The target is a response regulator receiver protein from Planctomycetota, possibly a single domain of it.

Target sequence: MASDSDSAMNDSDVISQASGSDDSSPSTGMVVFLSGDLIFASRVRAAATGAGLEFKLAGNLPEQSEHPVRFIVVDLSTRSKVVDGLMADVNQRFPDAQVIAYAPHVQVQRIRDARQHGIPTVLTRGQFNEGLTAMFEQ

Starting minibinder sequence: QRGDRERGRRIVRQAREIAEELGSERLLRMADEMERRPPKIVDPAFYEEVIRLILESGDDDWREDVLSSLFAQVMAANQ

All structures and binding effects below are computed predictions, not measurements.

## Step 1

Problem: The parent, meaning the best design so far, is the starting binder. Suppose it receives Phe46Met, Leu53Ile, Asp59Tyr and Leu70Ile. Is that a predicted upgrade for binding?

Solution: No, a large downgrade, with no reliable pose. In the parent, Phe46 and Leu70, on the third and fourth helices, rest against target Leu38, while Leu53 meets target Leu57. Loop residue Asp59 forms salt bridges with target Arg79 and Lys81. The mutations reshape the hydrophobic contacts and remove that charge, and either change could be responsible.

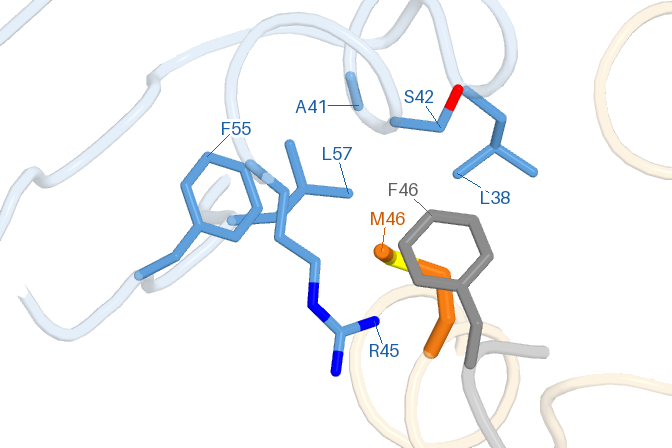
Phe46Met near target Leu38 and Arg45, with the old side chain gray, the new one orange and target residues blue. These views use one predicted model apiece and draw its polar contacts as dashes; some don't hold up in repeat predictions, and the text doesn't count them.

## Step 2

Problem: What happens to predicted affinity when the binder takes Val50Phe and Trp62Tyr?

Solution: It falls sharply, and no convincing complex emerges. Trp62, on the fourth helix, normally hydrogen-bonds to the backbone of target Ser35 and lies against target Ala58, Gly59 and Arg79. Tyrosine is smaller and places its donor differently. Phenylalanine may also crowd the spot where Val50 meets target Leu38.

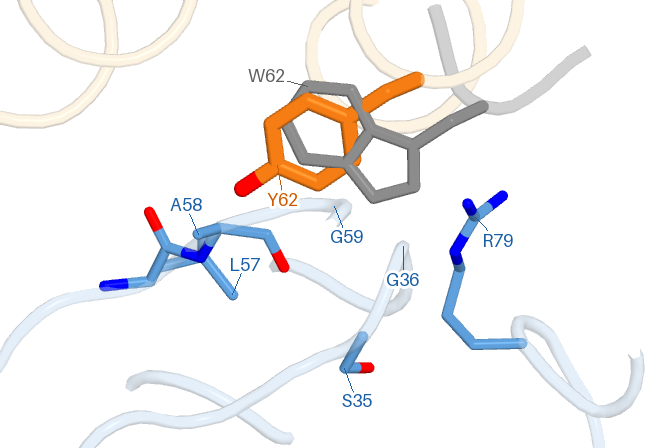
Trp62Tyr beside target Ser35, Ala58, Gly59 and Arg79.

## Step 3

Problem: True or false: with Asp59Ala and Val66Ala, the binder is predicted to bind less well than the parent.

Solution: True, far less well, and its placement is uncertain. Alanine cannot reproduce Asp59's pairing with target Arg79 and Lys81. It also offers less surface than Val66, on the fourth helix, to target Gly36 and Leu38. The separate costs are unknown.

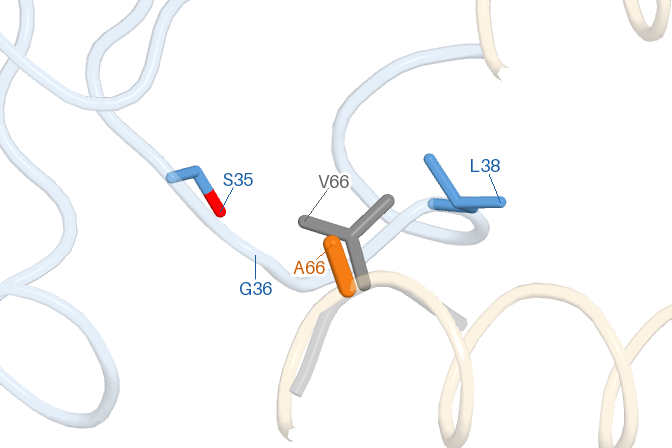
Val66Ala, overlaid on the parent's pose, near target Gly36 and Leu38.

## Step 4

Problem: Suppose we swap in Asp43Tyr, Trp62Thr, Asp65Tyr and Gln73Ile. Does the model see an upgrade?

Solution: No, a steep downgrade without a dependable pose. Tyrosine removes the charge that pairs loop residue Asp43 with target Arg45, and threonine is much too small to replace Trp62's ring. These losses could mask any effect farther along the fourth helix, where Asp65 grazes target Gly36 and Thr78, and Gln73 meets target Leu38 and Ile39.

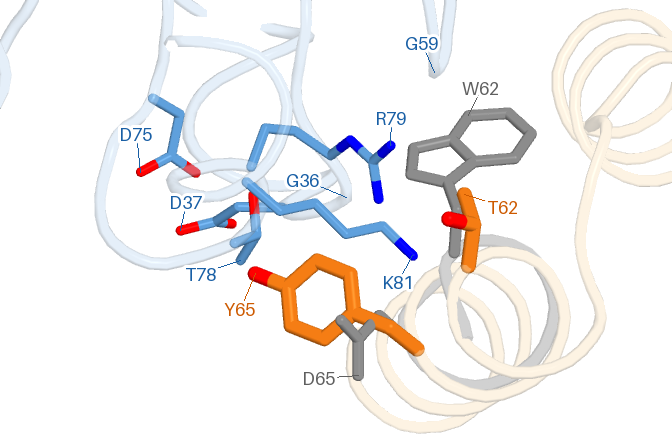
Trp62Thr and Asp65Tyr, overlaid on the parent's pose, near target Gly36, Thr78 and Arg79.

## Step 5

Problem: How does computed affinity respond to Asp61Ile, Asp65Leu, Leu70Gln and Gln73Asn?

Solution: It drops a long way, and the binder shifts position. Ile61 brushes target Arg79 instead of Lys81, Leu65 settles against target Thr78, and Asn73 keeps target Ile39 but loses Leu38. Gln70 still reaches target Leu38, but sets a polar amide against a hydrocarbon. That mismatch, or losing acids near the target's basic residues, may explain the decline.

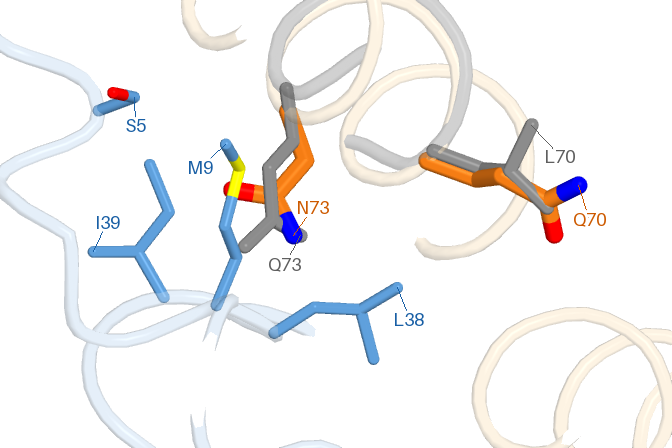
Gln73Asn and Leu70Gln near target Leu38 and Ile39, with the parent overlaid on the new pose.

## Step 6

Problem: True or false: Trp62Asn with Val66Glu weakens predicted binding.

Solution: True, severely, and the model cannot settle on a pose. Asparagine can donate a hydrogen bond but lacks tryptophan's reach and broad face. Glutamate brings a charge to where valine touches target Gly36 and Leu38, and burying it there would probably be costly.

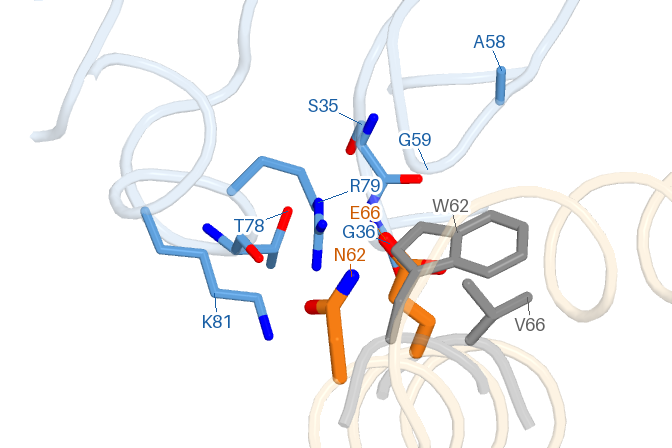
Trp62Asn and Val66Glu, overlaid on the parent's pose, near target Ser35, Gly36 and Arg79.

## Step 7

Problem: Would Arg52Glu, Leu53Phe, Glu56Gln and Trp62Arg be a predicted upgrade?

Solution: No, a major downgrade, with no trustworthy pose. Binder positions 52 and 56 have no lasting target contact, so suspicion falls on the others. Arginine at 62 would put a positive charge beside target Arg79, and Phe53 adds bulk where leucine meets target Leu57.

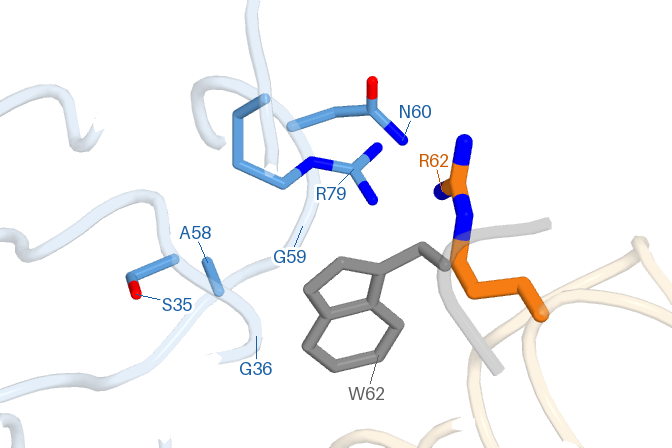
Trp62Arg beside target Ser35, Gly59 and Arg79.

## Step 8

Problem: What becomes of modelled affinity with Phe46Gln, Arg52Lys, Leu53Phe and Asp65Ser?

Solution: It falls heavily, leaving the pose unresolved. Glutamine replaces the aromatic ring that lies against target Leu38 and Arg45 with a polar group. Leu53Phe recurs from step 7, again with other mutations, so its share is unclear. The parent's Arg52 and Asp65 have little or no target contact to lose.

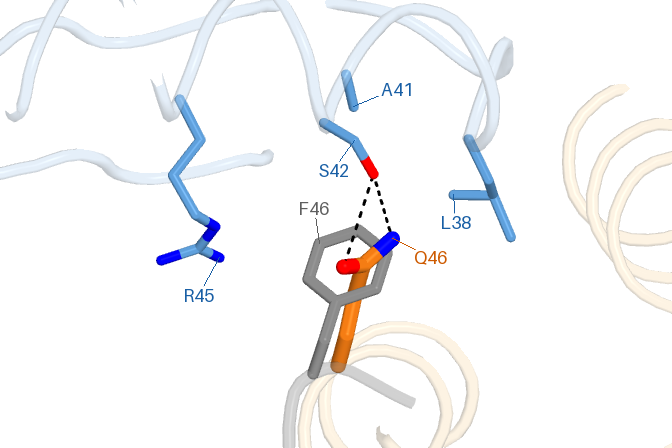
Phe46Gln near target Leu38, Ala41, Ser42 and Arg45.

## Step 9

Problem: True or false: with Arg52Ala, Glu56Phe, Val66Phe and Gln73Asn, the modelled binder no longer matches the parent.

Solution: True, it does much worse and finds no clear pose. Val66 sits against target Gly36 and Leu38, where a rigid ring may not fit. Asn73 shortens the reach toward target Leu38, as in step 5. Binder positions 52 and 56 have no steady contacts to explain the result.

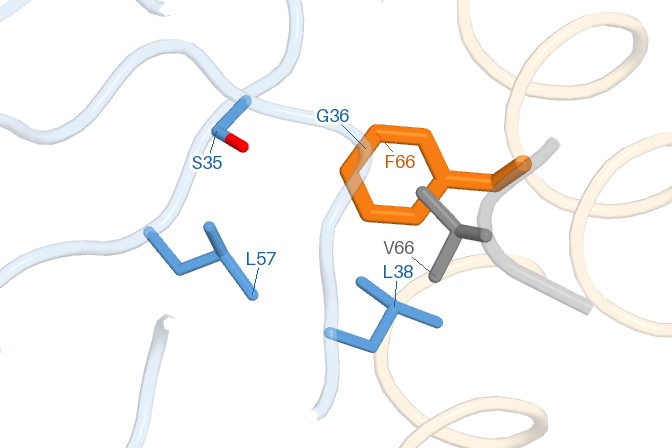
Val66Phe beside target Ser35, Gly36, Leu38 and Leu57.

## Step 10

Problem: Suppose the binder takes Asp59Glu, Asp61Gly, Asp65Thr and Gln73Glu. Is an upgrade predicted?

Solution: No, a plain downgrade. Glu59 keeps the salt bridge to target Arg79 but loses Lys81, which Gly61 no longer touches either. Glu73 retains target Ile39 and gives up Leu38. Thr65 sits more closely against target Gly36 and Thr78, apparently too little compensation.

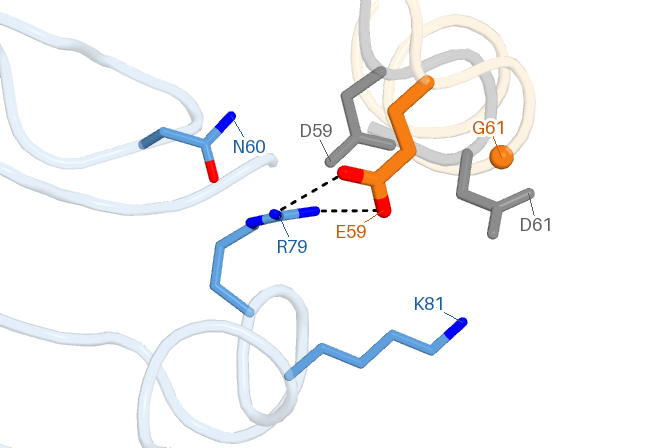
Asp59Glu and Asp61Gly near target Asn60, Arg79 and Lys81.

## Step 11

Problem: What happens to predicted affinity when Asp65Glu and Gln73Ile are introduced?

Solution: It rises, and this design becomes the parent. Glutamate's extra methylene lets position 65 rest on target Gly36 and form a salt bridge with target Arg79. Ile73 loses target Ile39 but offers a fully nonpolar side chain to target Leu38. Both changes make chemical sense, though neither is tested alone.

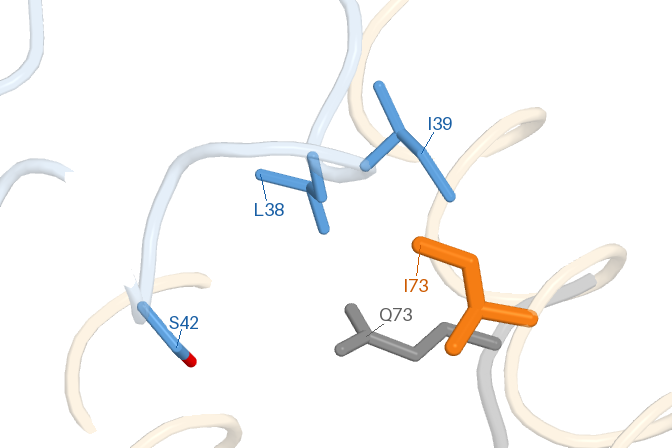
Gln73Ile near target Leu38, Ile39 and Ser42.

## Step 12

Problem: True or false: Phe46Leu, Val50Met, Leu53Met and Ser69Gly leave predicted binding below that of the new parent.

Solution: True, far below, with no credible pose. In this parent, the third helix's Phe46, Val50 and Leu53 meet target Ala41, Leu38 and Leu57 respectively. Their replacements stay hydrophobic, so shape may matter. Glycine also removes the Ser69 hydroxyl, where the parent hydrogen-bonds to target Asp37 and the Leu38 backbone.

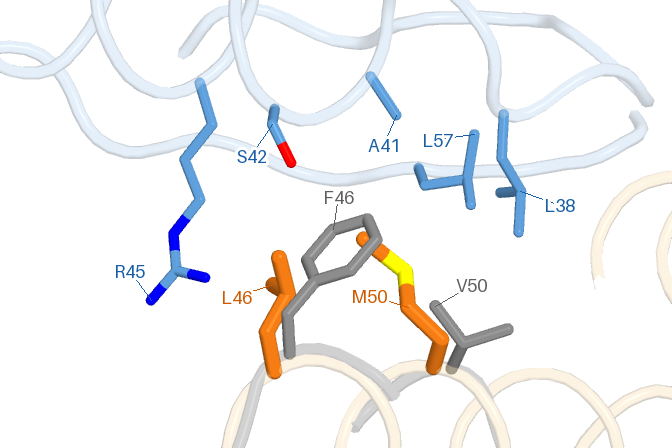
Phe46Leu and Val50Met, overlaid on the parent's pose, near target Leu38, Ala41 and Leu57.

## Step 13

Problem: Suppose we introduce Phe46Ile, Asp61Gln, Val66Met and Ser69Gly. Is that a computed upgrade?

Solution: No, more of a wash, so the parent stays. Ile46 loses steady contact, Gly69 forfeits serine's hydrogen bonds, and Gln61 only skims target Arg79. Flexible Met66 keeps target Gly36 and Leu38 and reaches target Leu57, which binder Leu53 and Trp62 let go. That gain may offset the losses. Ser69Gly evidently need not abolish the pose.

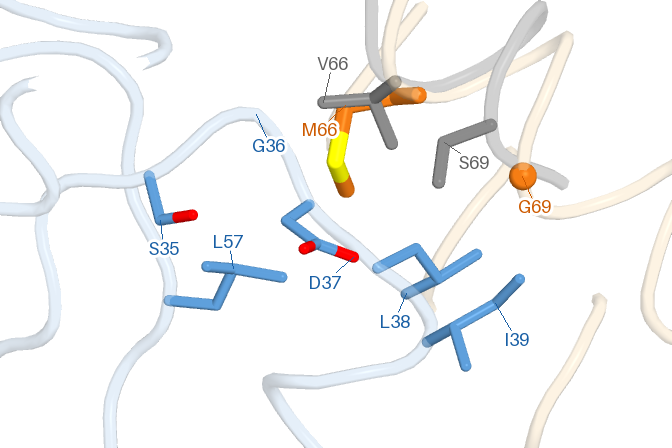
Val66Met and Ser69Gly near target Gly36, Asp37, Leu38 and Leu57.

## Step 14

Problem: Where does predicted affinity go with Arg37Lys and Val66Ser?

Solution: Far down, and the pose becomes unreliable. Binder Arg37 lies in a loop without steady target contact, and lysine preserves its charge. Serine gives up valine's nonpolar surface against target Gly36 and Leu38. That is the more visible loss, but this pair cannot establish it as the cause.

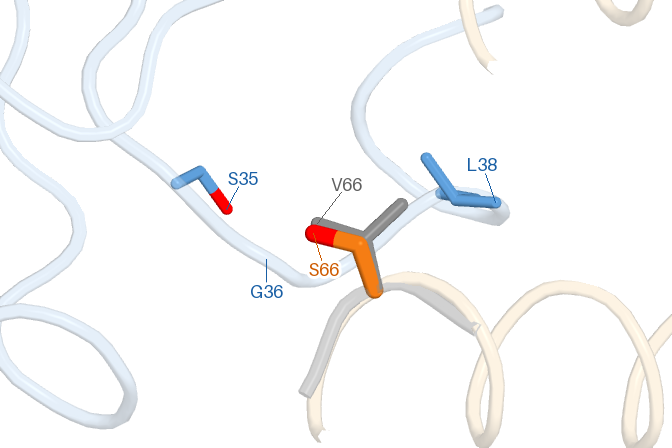
Val66Ser beside target Ser35, Gly36 and Leu38.

## Step 15

Problem: True or false: with Asp59Asn, Asp61Pro, Glu65Met and Ile73Val, the binder is expected to bind less well than the parent.

Solution: True, by a wide margin. Asn59 loses the salt bridges to target Arg79 and Lys81 and a hydrogen bond to target Asn60. Pro61 makes no lasting contact, and Met65 trades its link to target Arg79 for packing against Thr78. Val73 adds target Ile39 and Trp62 gains packing with target Ser35, yet stripping the acids probably outweighs these gains.

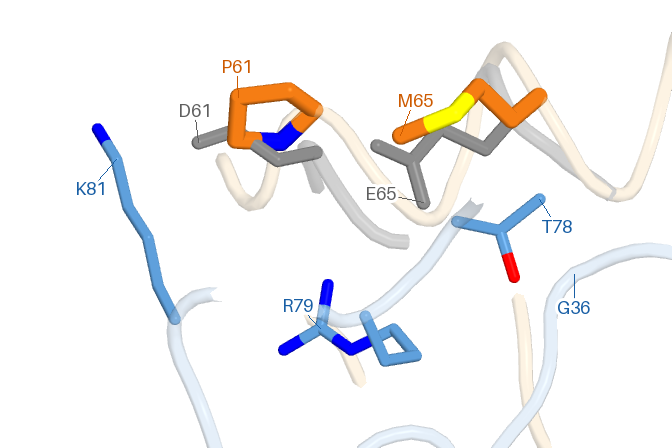
Glu65Met and Asp61Pro near target Thr78, Arg79 and Lys81.

## Step 16

Problem: Would swapping in Ala15Gly, Pro39Arg, Ile54Leu and Val66Ser be a predicted upgrade?

Solution: Yes, and all four carry forward. The contacts do not explain it: binder positions 15, 39 and 54 stay off the target, Ser66 only grazes target Ser35, Gly36 and Leu38, and Leu53 loses target Leu57. Since Val66Ser also appears in step 14, its effect seems to depend on its companions, which may alter how the binder folds.

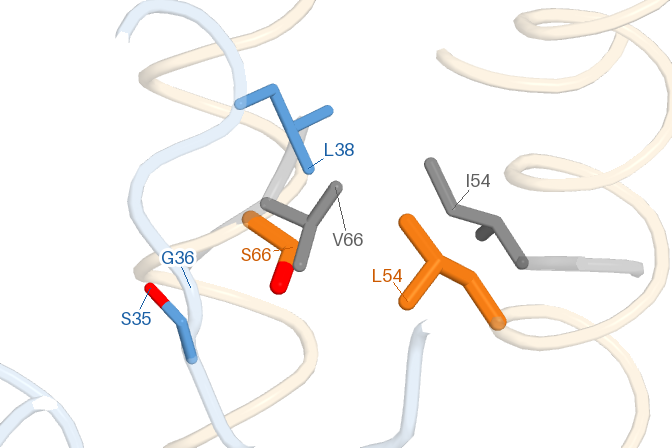
Val66Ser and Ile54Leu, with target Ser35, Gly36 and Leu38.

## Step 17

Problem: What do Arg2Pro, Arg9Leu, Arg36Ala and Pro44Ala do to computed affinity?

Solution: It rises, making this the parent. None of these binder positions holds a target contact before or after, so any explanation is indirect. Alanine and leucine suit the helices they join, and removing arginines may help the binder approach a site bearing target Arg45, Arg79 and Lys81.

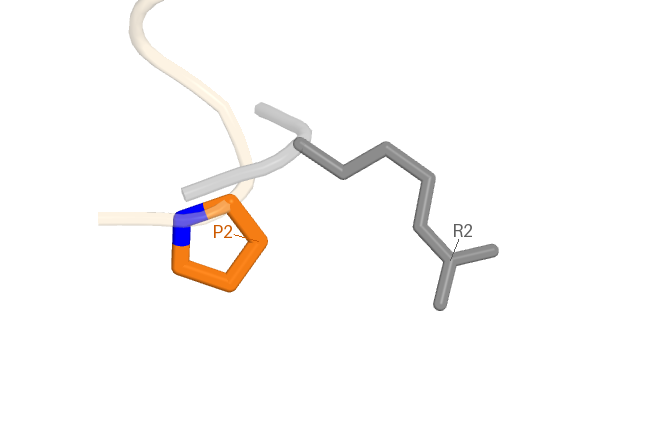
Arg2Pro, with no target residue close enough to be drawn.

## Step 18

Problem: True or false: Phe46Asn, Val50Leu, Asp59Ser and Leu70Ile lower predicted affinity.

Solution: True, greatly, and no firm pose remains. Phe46 now lies against target Arg45 and Phe55, a surface that small, polar asparagine would cover poorly. Serine cannot keep Asp59's salt bridge to target Arg79. The subtler mutations at 50 and 70 both reshape the packing around target Leu38.

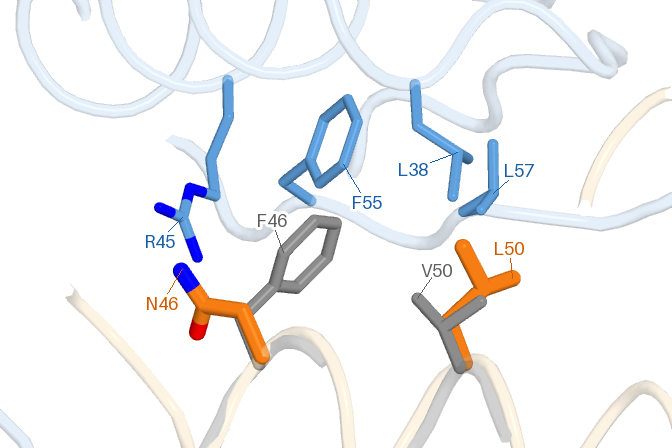
Phe46Asn and Val50Leu, overlaid on the parent's pose, near target Leu38, Arg45 and Phe55.

## Step 19

Problem: Suppose the binder receives Asp43Leu, Phe46Tyr, Tyr47His and Ser66Pro. Is that an upgrade in the model?

Solution: No, a large downgrade with no well-defined pose. Leucine cannot form Asp43's salt bridge with target Arg45, and proline may kink the fourth helix beside target Gly36 and Leu38. Tyr46 adds a hydroxyl near target Phe55, while His47 replaces a residue that only brushes target Ser42.

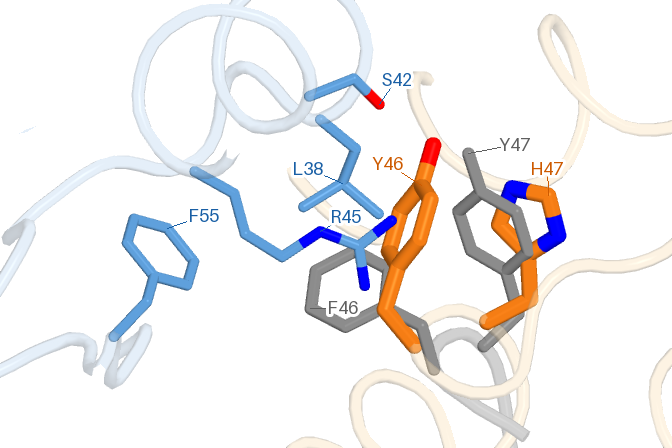
Phe46Tyr and Tyr47His, overlaid on the parent's pose, near target Ser42, Arg45 and Phe55.

## What the target wants

The best design comes from step 17 and includes the mutations of steps 11 and 16. It is predicted to bind far better than the starting binder, with a confidently modelled interface.

Final sequence: QPGDRERGLRIVRQGREIAEELGSERLLRMADEMEARPRKIVDAAFYEEVIRLLLESGDDDWREESLSSLFAIVMAANQ

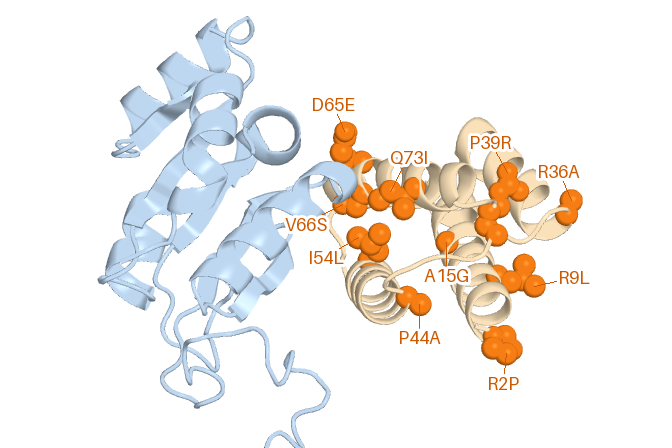
The final complex, with the target pale blue, the binder pale orange and side chains that differ from the start as orange spheres.

The predictions favor nonpolar side chains around target Leu38, supplied by binder Val50, Leu70 and Ile73, with Ser69 hydrogen-bonding to its backbone. Binder Phe46 covers target Arg45 and Phe55. Trp62 bonds to the target's Ser35 backbone and spans target Leu57, Ala58, Gly59 and Arg79, and every variant replacing it loses its pose.

They also favor acids facing the target's basic residues: Asp43 for Arg45, Asp59 for Arg79 and Asp61 for Lys81. Binder Glu65 ends up against target Thr78, without its earlier salt bridge.

The models argue against stripping those acids, replacing Trp62, or making positions 46 and 70 polar. Position 66 accepts valine, methionine or serine in some settings, whereas variants with alanine, glutamate, phenylalanine or proline there fare badly. Changes away from the interface can also accompany predicted gains. Because every step combines mutations, these preferences are inferences from groups of changes.